The starting design is a 125-residue nanobody with no settled place on its target, the ribonuclease toxin immunity protein CdiI from an unclassified Chamaesiphon. The two chains can be modelled together, but not in an arrangement I would trust. All structures and binding outcomes here come from prediction, and none has been measured.

The target sequence: MLSPNLFEGIQYDSDPFWVVKEFLNTLSGHYFYWGLNHVTNGQGCGTEHAGCVFPTDGKDEDEEIHDGVYCYYFDDSVVISEEDFRSILKVACERYIFIYPNCVDKKHIQAIIDKMK

The starting nanobody: QVQLVESGGGSVQAGGSLRLSCAASGSLSSLYIVGWFRQAPGKEREGVAALNTATGSTYYADSVKGRFTVSLDNAKNTVYLQMNSLKPEDTALYYCAALKKLGGSGSSISGIDYWGQGTQVTVSA

Predicted complex (target, then binder):
């Protein structure tokens, strides 16, 4: 059974954060806690087709230094502030524990939500 | 704007059944996930059951699988939680909750978009 998206009904023409939401949708289900642990430590994660890169991930393989979190989804990308990324991430965490009331990591996810203000 | 109103709580003996209802004031088509949380005295609120309004897929906490069933009646804008084989540990305040679909230029800034006021379920030994 396909895992439900954390963000549904995205308005691609008007949502400036849609790339970030689609990246987070790729983590939905079993990969969410793994991805969460990376991004809360300021570490990028992802696949060939979707992911994020933090300013602190090192510069060796990236020709440009981004002024924020670089997120990509296929041919599209966006750079957003770390503050905006954390706000969207908090929403994703809250939706994840609602959708998956049996997730074994829910206490750890709740602790992360509480720290994100 | 959607309002969620729960009903159907009450007292029953262990082994009994109750059906909770969650009536929505707006169309359920604006919602994506609808479900139930519960909170026992002195414990954290926990997810019980959730339903994807588009696919009909359901998700359950292990503690209630096989005993509880979440369902949807679109015509009545109502989500139900059928609770069978009730145990004293099911005693809690039960909340209906929902996620809305994203729309327009505004981004959602809240994790759970709508909460009901809660309905009490008490299960005696």
């Amino acid at each position: 059974m396909l895992s439900p998206n954390l963000f549904e009904g995205i308005q691609y023409d008007s949502d400036p954060f849609w790339v970030v939401k689609e990246f987070l949708n790729t983590l939905s289900g079993h990969y969410f806690y793994w991805g969460l642990n990376h991004v809360t430590n300021g570490q990028g994660c992802g696949t060939e087709h979707a992911g994020c890169v933090f300013p602190t991930d090192g510069k060796d393989e990236d020709e440009e230094i981004h002024d924020g979190v670089y997120c990509y989804y296929f041919d599209d990308s966006v750079v957003i502030s770390e503050e905006d990324f954390r706000s969207i991430l908090k929403v994703a965490c809250e939706r994840y524990i609602f959708i998956y009331p049996n997730c074994v990591d829910k206490k750890h996810i709740q602790a992360i939500i509480d720290k994100m203000k | 704007q959607v309002q969620l109103v729960e009903s159907g709580g009450g007292s029953v003996q262990a082994g009994g059944s109750l059906r909770l209802s969650c009536a929505a004031s707006g169309s359920l088509s604006s919602l994506y996930i609808v479900g139930w949380f519960r909170q026992a005295p002195g414990k954290e609120r926990e997810g019980v059951a959730a339903l994807n309004t588009a696919t009909g897929s359901t998700y359950y906490a292990d503690s209630v699988k096989g005993r509880f069933t979440v369902s949807l009646d679109n015509a009545k804008n109502t989500v139900y939680l059928q609770m069978n084989s009730l145990k004293p540990e099911d005693t809690a305040l039960y909340y209906c909750a929902a996620l809305k679909k994203l729309g327009g230029s505004g981004s959602s800034i809240s994790g759970i978009d709508y909460w009901g006021q809660g309905t009490q379920v008490t299960v005696s030994a």

Residues are numbered sequentially along each chain, without an antibody numbering scheme.

Under Y32I, the predicted affinity of this binder moves downward. The substitution trades a CDR1 tyrosine for a branched aliphatic side chain, giving up both the ring and its hydroxyl. Neither version has a reliable placement, so I cannot point to a lost contact, and Y32 stays.

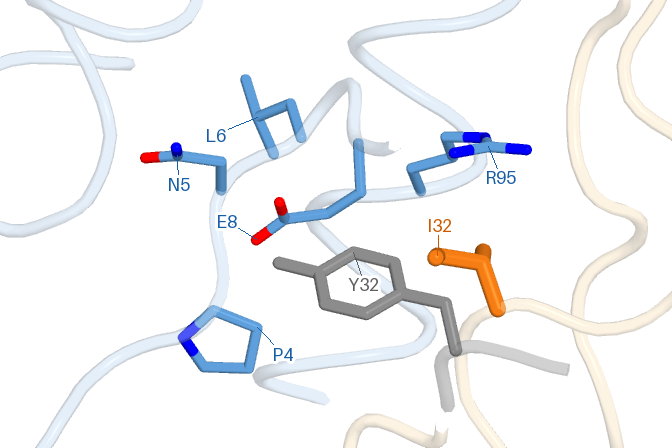
Binder substitution Y32I, with the old side chain in gray, the new one in orange, and target residues P4, N5, L6, E8 and R95 in blue. Dashes in these pictures mark polar contacts in a single prediction; the description keeps to bonds found in a majority of the models.

Following G104R, the target is expected to be bound worse than by the starting design. A flexible CDR3 glycine becomes a long, positively charged residue. The complex remains too uncertain to say whether the charge, the bulk or the reduced backbone freedom is responsible.

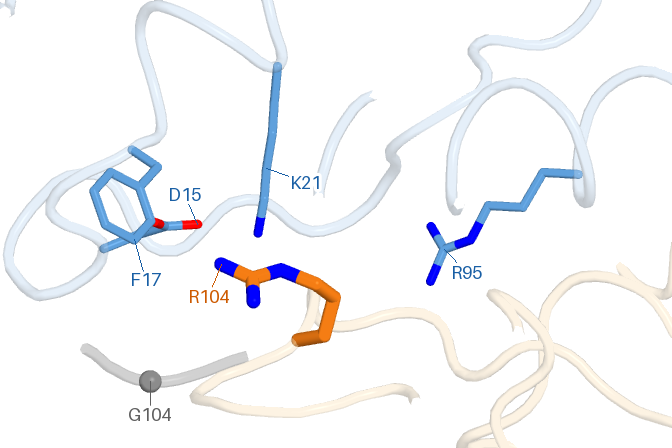
G104R in the binder, with target residues D15, F17, K21 and R95.

For this binder, S105R is predicted to hinder binding. This mutant puts arginine one step further along CDR3, in place of a small polar serine. It too finds no dependable seat on the target, so there are no contacts to interpret, and the starting sequence is kept.

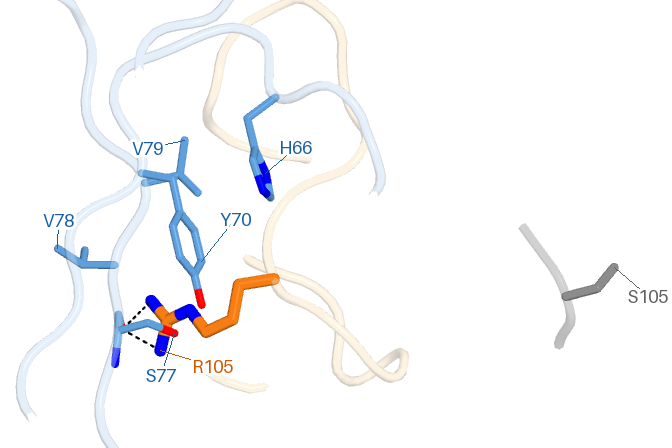
S105R in the binder, with target residues H66, Y70, S77, V78 and V79.

I'd call I33A+S110K a predicted loser for binding the target. It trims a hydrophobic side chain in CDR1 and adds a positive charge in CDR3. With two changes at once and no trustworthy geometry before or after, I cannot divide the blame.

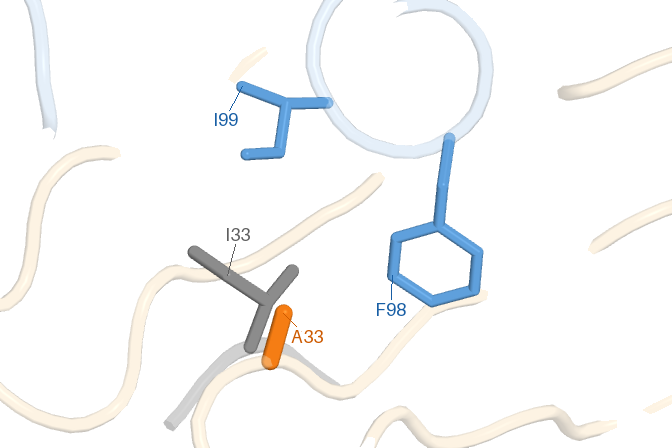
I33A in the binder, with target residues F98 and I99.

Under L99V+G104F, the computed affinity falls. Both substitutions are in CDR3, where one shortens a leucine and the other replaces glycine with an aromatic ring. The binder's placement is still unresolved, and the result says little about either change alone. The starting design remains the best design so far.

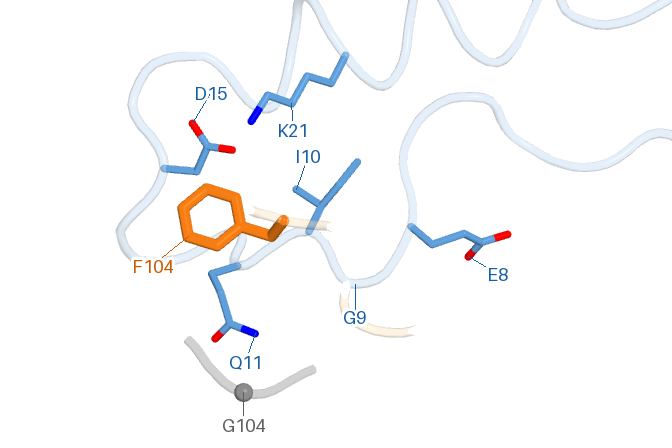
G104F in the binder, with target residues E8, G9, I10, Q11, D15 and K21.

Following Y59F+K100A, the target is predicted to be bound far better than by the starting design. There is now a complex definite enough to read. In CDR2, the binder's F59 rests against target Y100 and P101, while its A100, in CDR3, only grazes target E8.

Phenylalanine keeps the tyrosine ring but drops the hydroxyl, which plausibly suits a surface made of aromatic and proline rings. Alanine removes a long, charged side chain that may have been hard to accommodate, even with a glutamate nearby. Both ideas are inferences, since the earlier contacts are unknown and neither substitution is tested alone. The pair is carried forward.

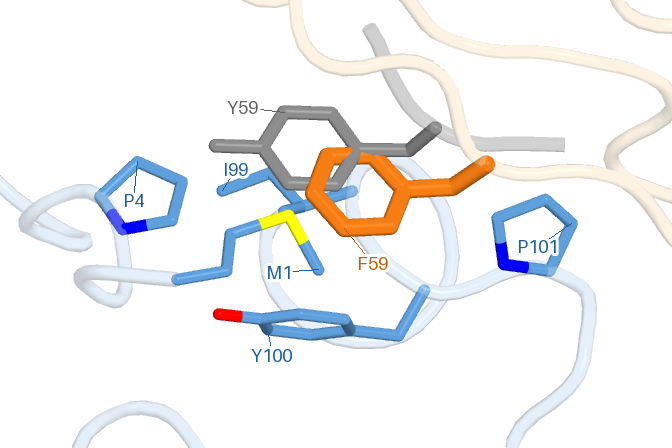
Y59F in the binder, with target residues M1, P4, I99, Y100 and P101.

T53V helps binding in the model. This CDR2 position makes no consistent contact with the target as either threonine or valine, but the interface shifts around it. Binder Y32 gains packing against target N5 and loses a hydrogen bond to the backbone of target L6. Target P4 now meets binder F59 instead of binder I33, and binder S57 comes away from target M1.

Valine has nearly the shape of threonine, with a methyl in place of the hydroxyl, so I suspect an indirect effect on how the loops sit. T53V joins the best design so far.

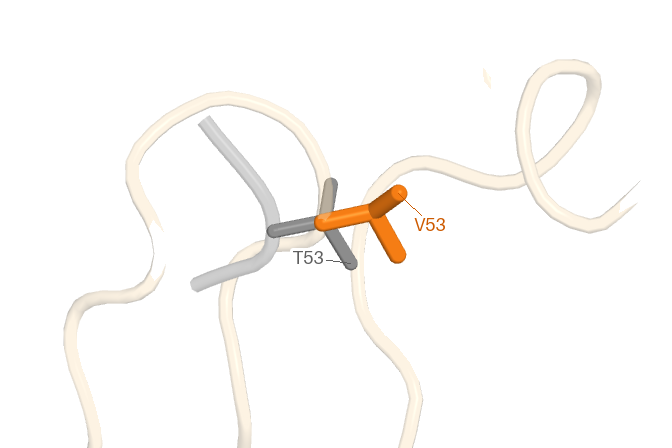
T53V in the binder, with no target residue near enough to be drawn.

I'd call A97K a heavy loser for predicted binding. The binder's A97, at the base of CDR3, lies against target F98, and with lysine there the complex loses its defined arrangement. A methyl group lets an aromatic ring come close. Lysine probably demands more room than is available and brings a charge to a nonpolar contact, so alanine stays.

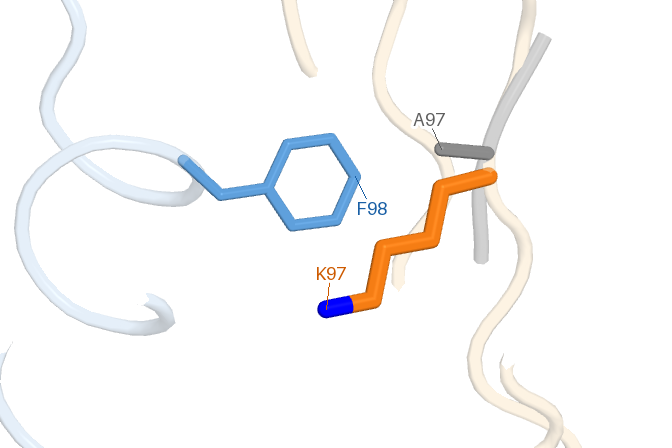
A97K in the binder, with target residue F98.

Under G104Y, the modelled affinity moves upward. The CDR3 glycine has no persistent target contact, whereas tyrosine just reaches target D15 and K21. A ring with a polar tip is reasonable beside charged residues, but such light contacts hardly explain the gain, and a change in loop shape may contribute.

The earlier arginine and phenylalanine mutants at this position had no settled placement, and the phenylalanine came with L99V, so they do not establish a need for the hydroxyl. G104Y is carried forward with T53V, Y59F and K100A.

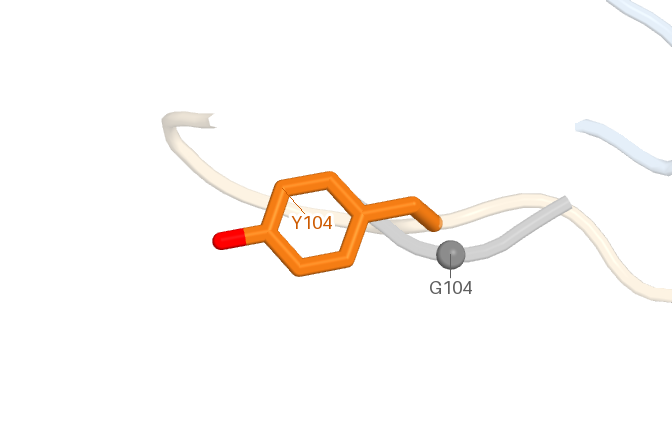
G104Y in the binder, with no target residue within drawing distance.

Following N52I, the target is expected to be bound far worse than by the best design so far. The binder's N52, in CDR2, only brushes target P4, yet the isoleucine mutant can no longer be placed with confidence. That one contact does not account for so large a loss. Asparagine may support the loop through its polar group, or the branched replacement may crowd its neighbours. N52 is retained.

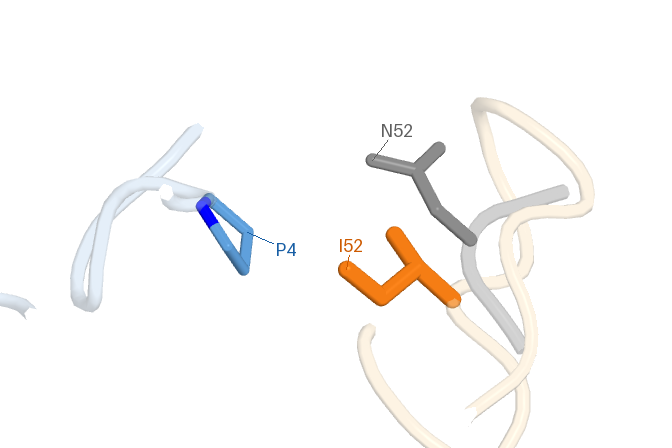
N52I in the binder, with target residue P4.

For the current binder, I33A+S110K greatly hinders predicted binding. This time the pair is made in a design whose contacts can be read. Binder I33 packs against target F98 and I99, while binder S110 makes only glancing contact with target V91 and E94. The mutant has no reliable docking arrangement. Lost hydrophobic packing at position 33 is the natural suspect, although this pair cannot separate it from the effect of the lysine.

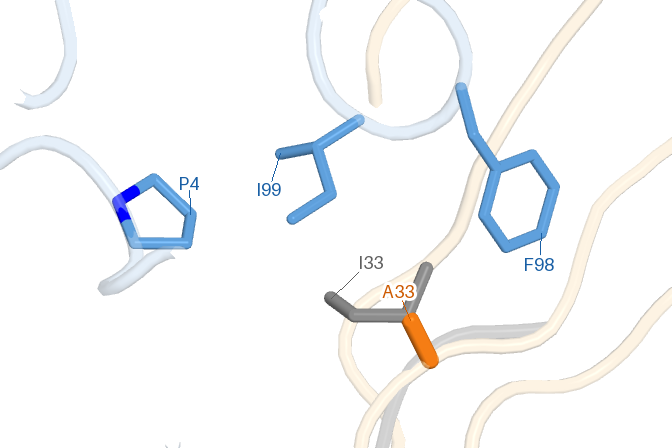
The I33A substitution of the binder pair, with target residues P4, F98 and I99.

I'd call I33A on its own a loser by a wide margin in the prediction. Shortening this side chain is enough to unsettle the complex with S110 untouched. Alanine presumably cannot reach across target F98 and I99 as isoleucine does, leaving a gap over the hydrophobic face of that helix. This could account for the double mutant's result, though it does not show that S110K is harmless. Neither substitution is kept.

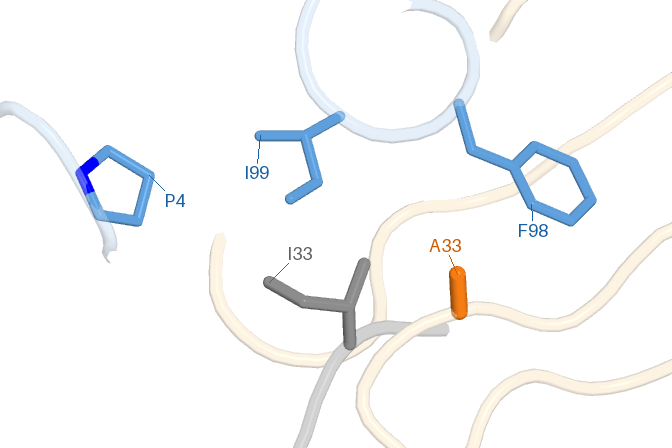
I33A alone in the binder, with target residues P4, F98 and I99.

Under V34Y, the computed affinity drops sharply. The binder's V34, in CDR1, is at the very edge of contact with target F98, and the tyrosine mutant has no convincing placement. A side chain here probably points largely into the nanobody's own core. I would infer that a big ring disturbs the fold or the surface presented to the target, and valine stays.

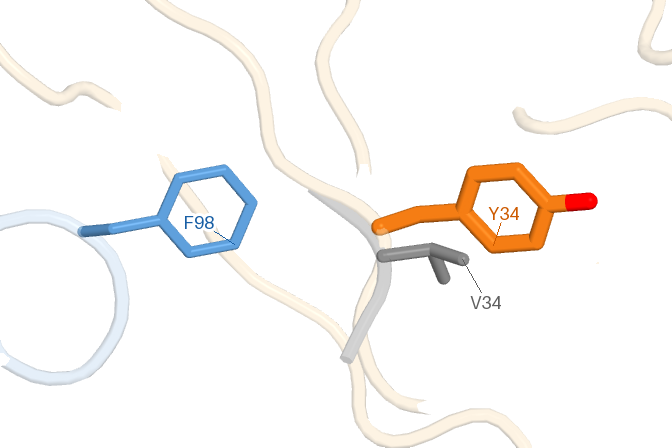
V34Y in the binder, with target residue F98.

Following L102E, the target is predicted to be bound about as well as by the best design so far. In CDR3, leucine leans on target Q11, whereas glutamate makes only light contact with target E8, G9 and Q11. Exchanging a hydrocarbon for an acid with so little effect, even near another glutamate, suggests a position open to solvent. The mutant offers no clear gain, so L102 is kept.

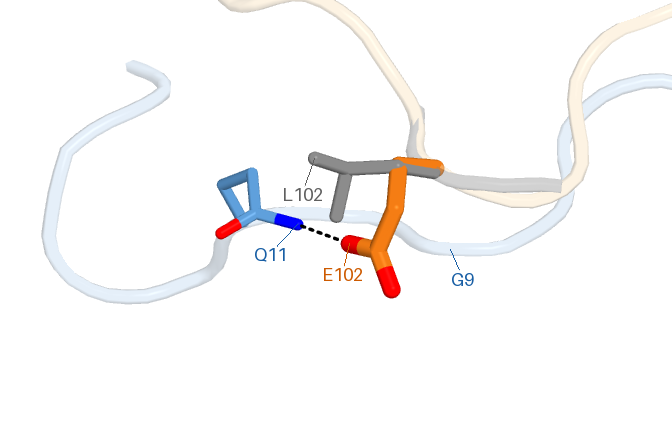
L102E in the binder, with target residues G9 and Q11.

For this binder, L99F severely hinders modelled binding. The CDR3 leucine nestles among target R95, F98 and I99, and with phenylalanine the binder loses its defined position. Both side chains are hydrophobic, so shape is the likely issue: a broad, flat ring may not fit where leucine does. The smaller valine also appeared in a losing mutant, which is compatible with a close fit, but its accompanying substitution and uncertain structure make it weak evidence.

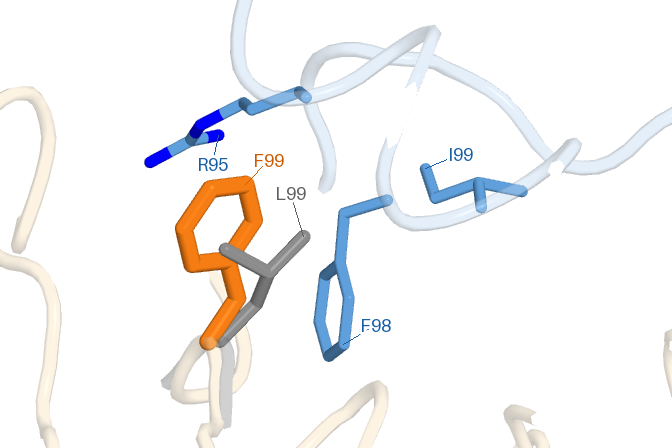
L99F in the binder, with target residues R95, F98 and I99.

I'd call Y32R a major loser for predicted binding. The binder's tyrosine hydrogen-bonds to the backbone of target N5 and lies against target E8. Arginine keeps both interactions and adds a hydrogen bond to the backbone of target L6 and a salt bridge with E8. However, it also brings its positive charge close to target R95, and elsewhere binder F59 loses its packing against target P4.

My reading is that repulsion and lost packing outweigh the new polar bonds. Isoleucine also fared worse here in the starting design, without any charge, so the tyrosine itself may matter. Y32 stays.

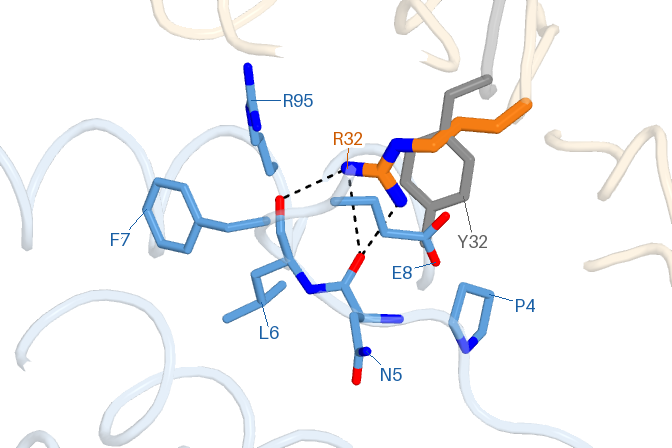
Y32R in the binder, with target residues P4, N5, L6, F7, E8 and R95.

Under G111A, the predicted affinity moves far downward. The binder's G111, in CDR3, uses its backbone to hydrogen-bond with target E94 and R95, and the alanine mutant has no dependable orientation on the target. Alanine has the same backbone groups, so the added methyl probably either blocks the close approach or disfavours a conformation that glycine adopts easily. Glycine is retained.

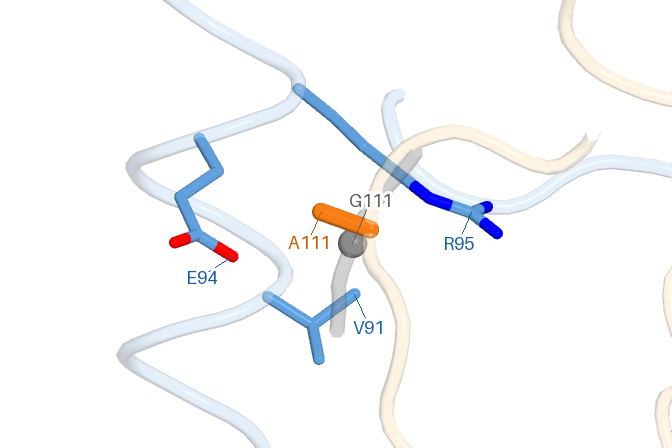
G111A in the binder, with target residues V91, E94 and R95.

The best design overall is T53V+Y59F+K100A+G104Y. It is predicted to bind far better than the starting nanobody, with moderate confidence in the modelled interface.

Its sequence: QVQLVESGGGSVQAGGSLRLSCAASGSLSSLYIVGWFRQAPGKEREGVAALNVATGSTFYADSVKGRFTVSLDNAKNTVYLQMNSLKPEDTALYYCAALAKLGYSGSSISGIDYWGQGTQVTVSA

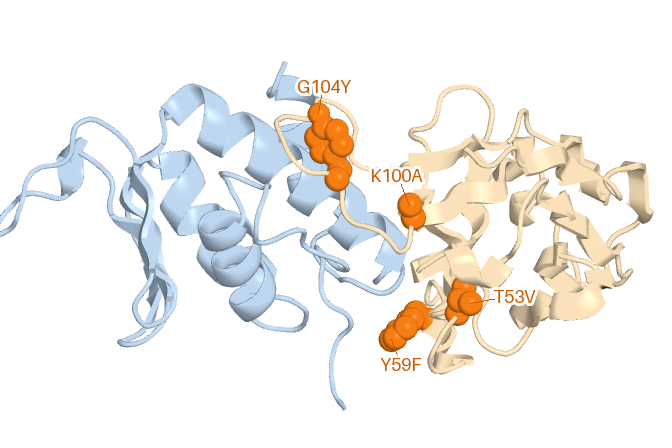
The whole final complex, with the target in pale blue, the binder in pale orange and the side chains that differ from the start as orange spheres.

What the predictions favor against this target is a closely fitted hydrophobic surface around its helical residues F98 and I99. Binder I33 and L99 contact both, binder F37, A97 and I112 add to the packing on F98, and binder A50 meets I99. Size appears to matter as much as hydrophobicity, with isoleucine preferred at binder position 33, leucine at 99 and a small alanine at 97. Beside this patch, binder F59 covers target P4 and P101, and binder A61 also meets P101. Phenylalanine at 59 is favored together with alanine at 100, and valine at 53 and tyrosine at 104 each improve predicted binding with little or no direct contact.

Polar interactions surround that centre. The predictions favor tyrosine at binder position 32, against target N5 and E8, and glycine at 111 for backbone bonds to target E94 and R95. The model also has salt bridges from binder D113 to target R95 and from binder E46 to target K106, plus a backbone hydrogen bond between binder G103 and target G9. None of those three is tested by substitution, nor is the possible repulsion between binder E44 and target D114.

The changes to avoid in the binder are shrinking I33, adding bulk at V34, A97, L99 or G111, replacing N52 with isoleucine, and placing a positive charge at position 32 near target R95. Binder position 102 is more forgiving, and takes leucine or glutamate with about the same predicted binding.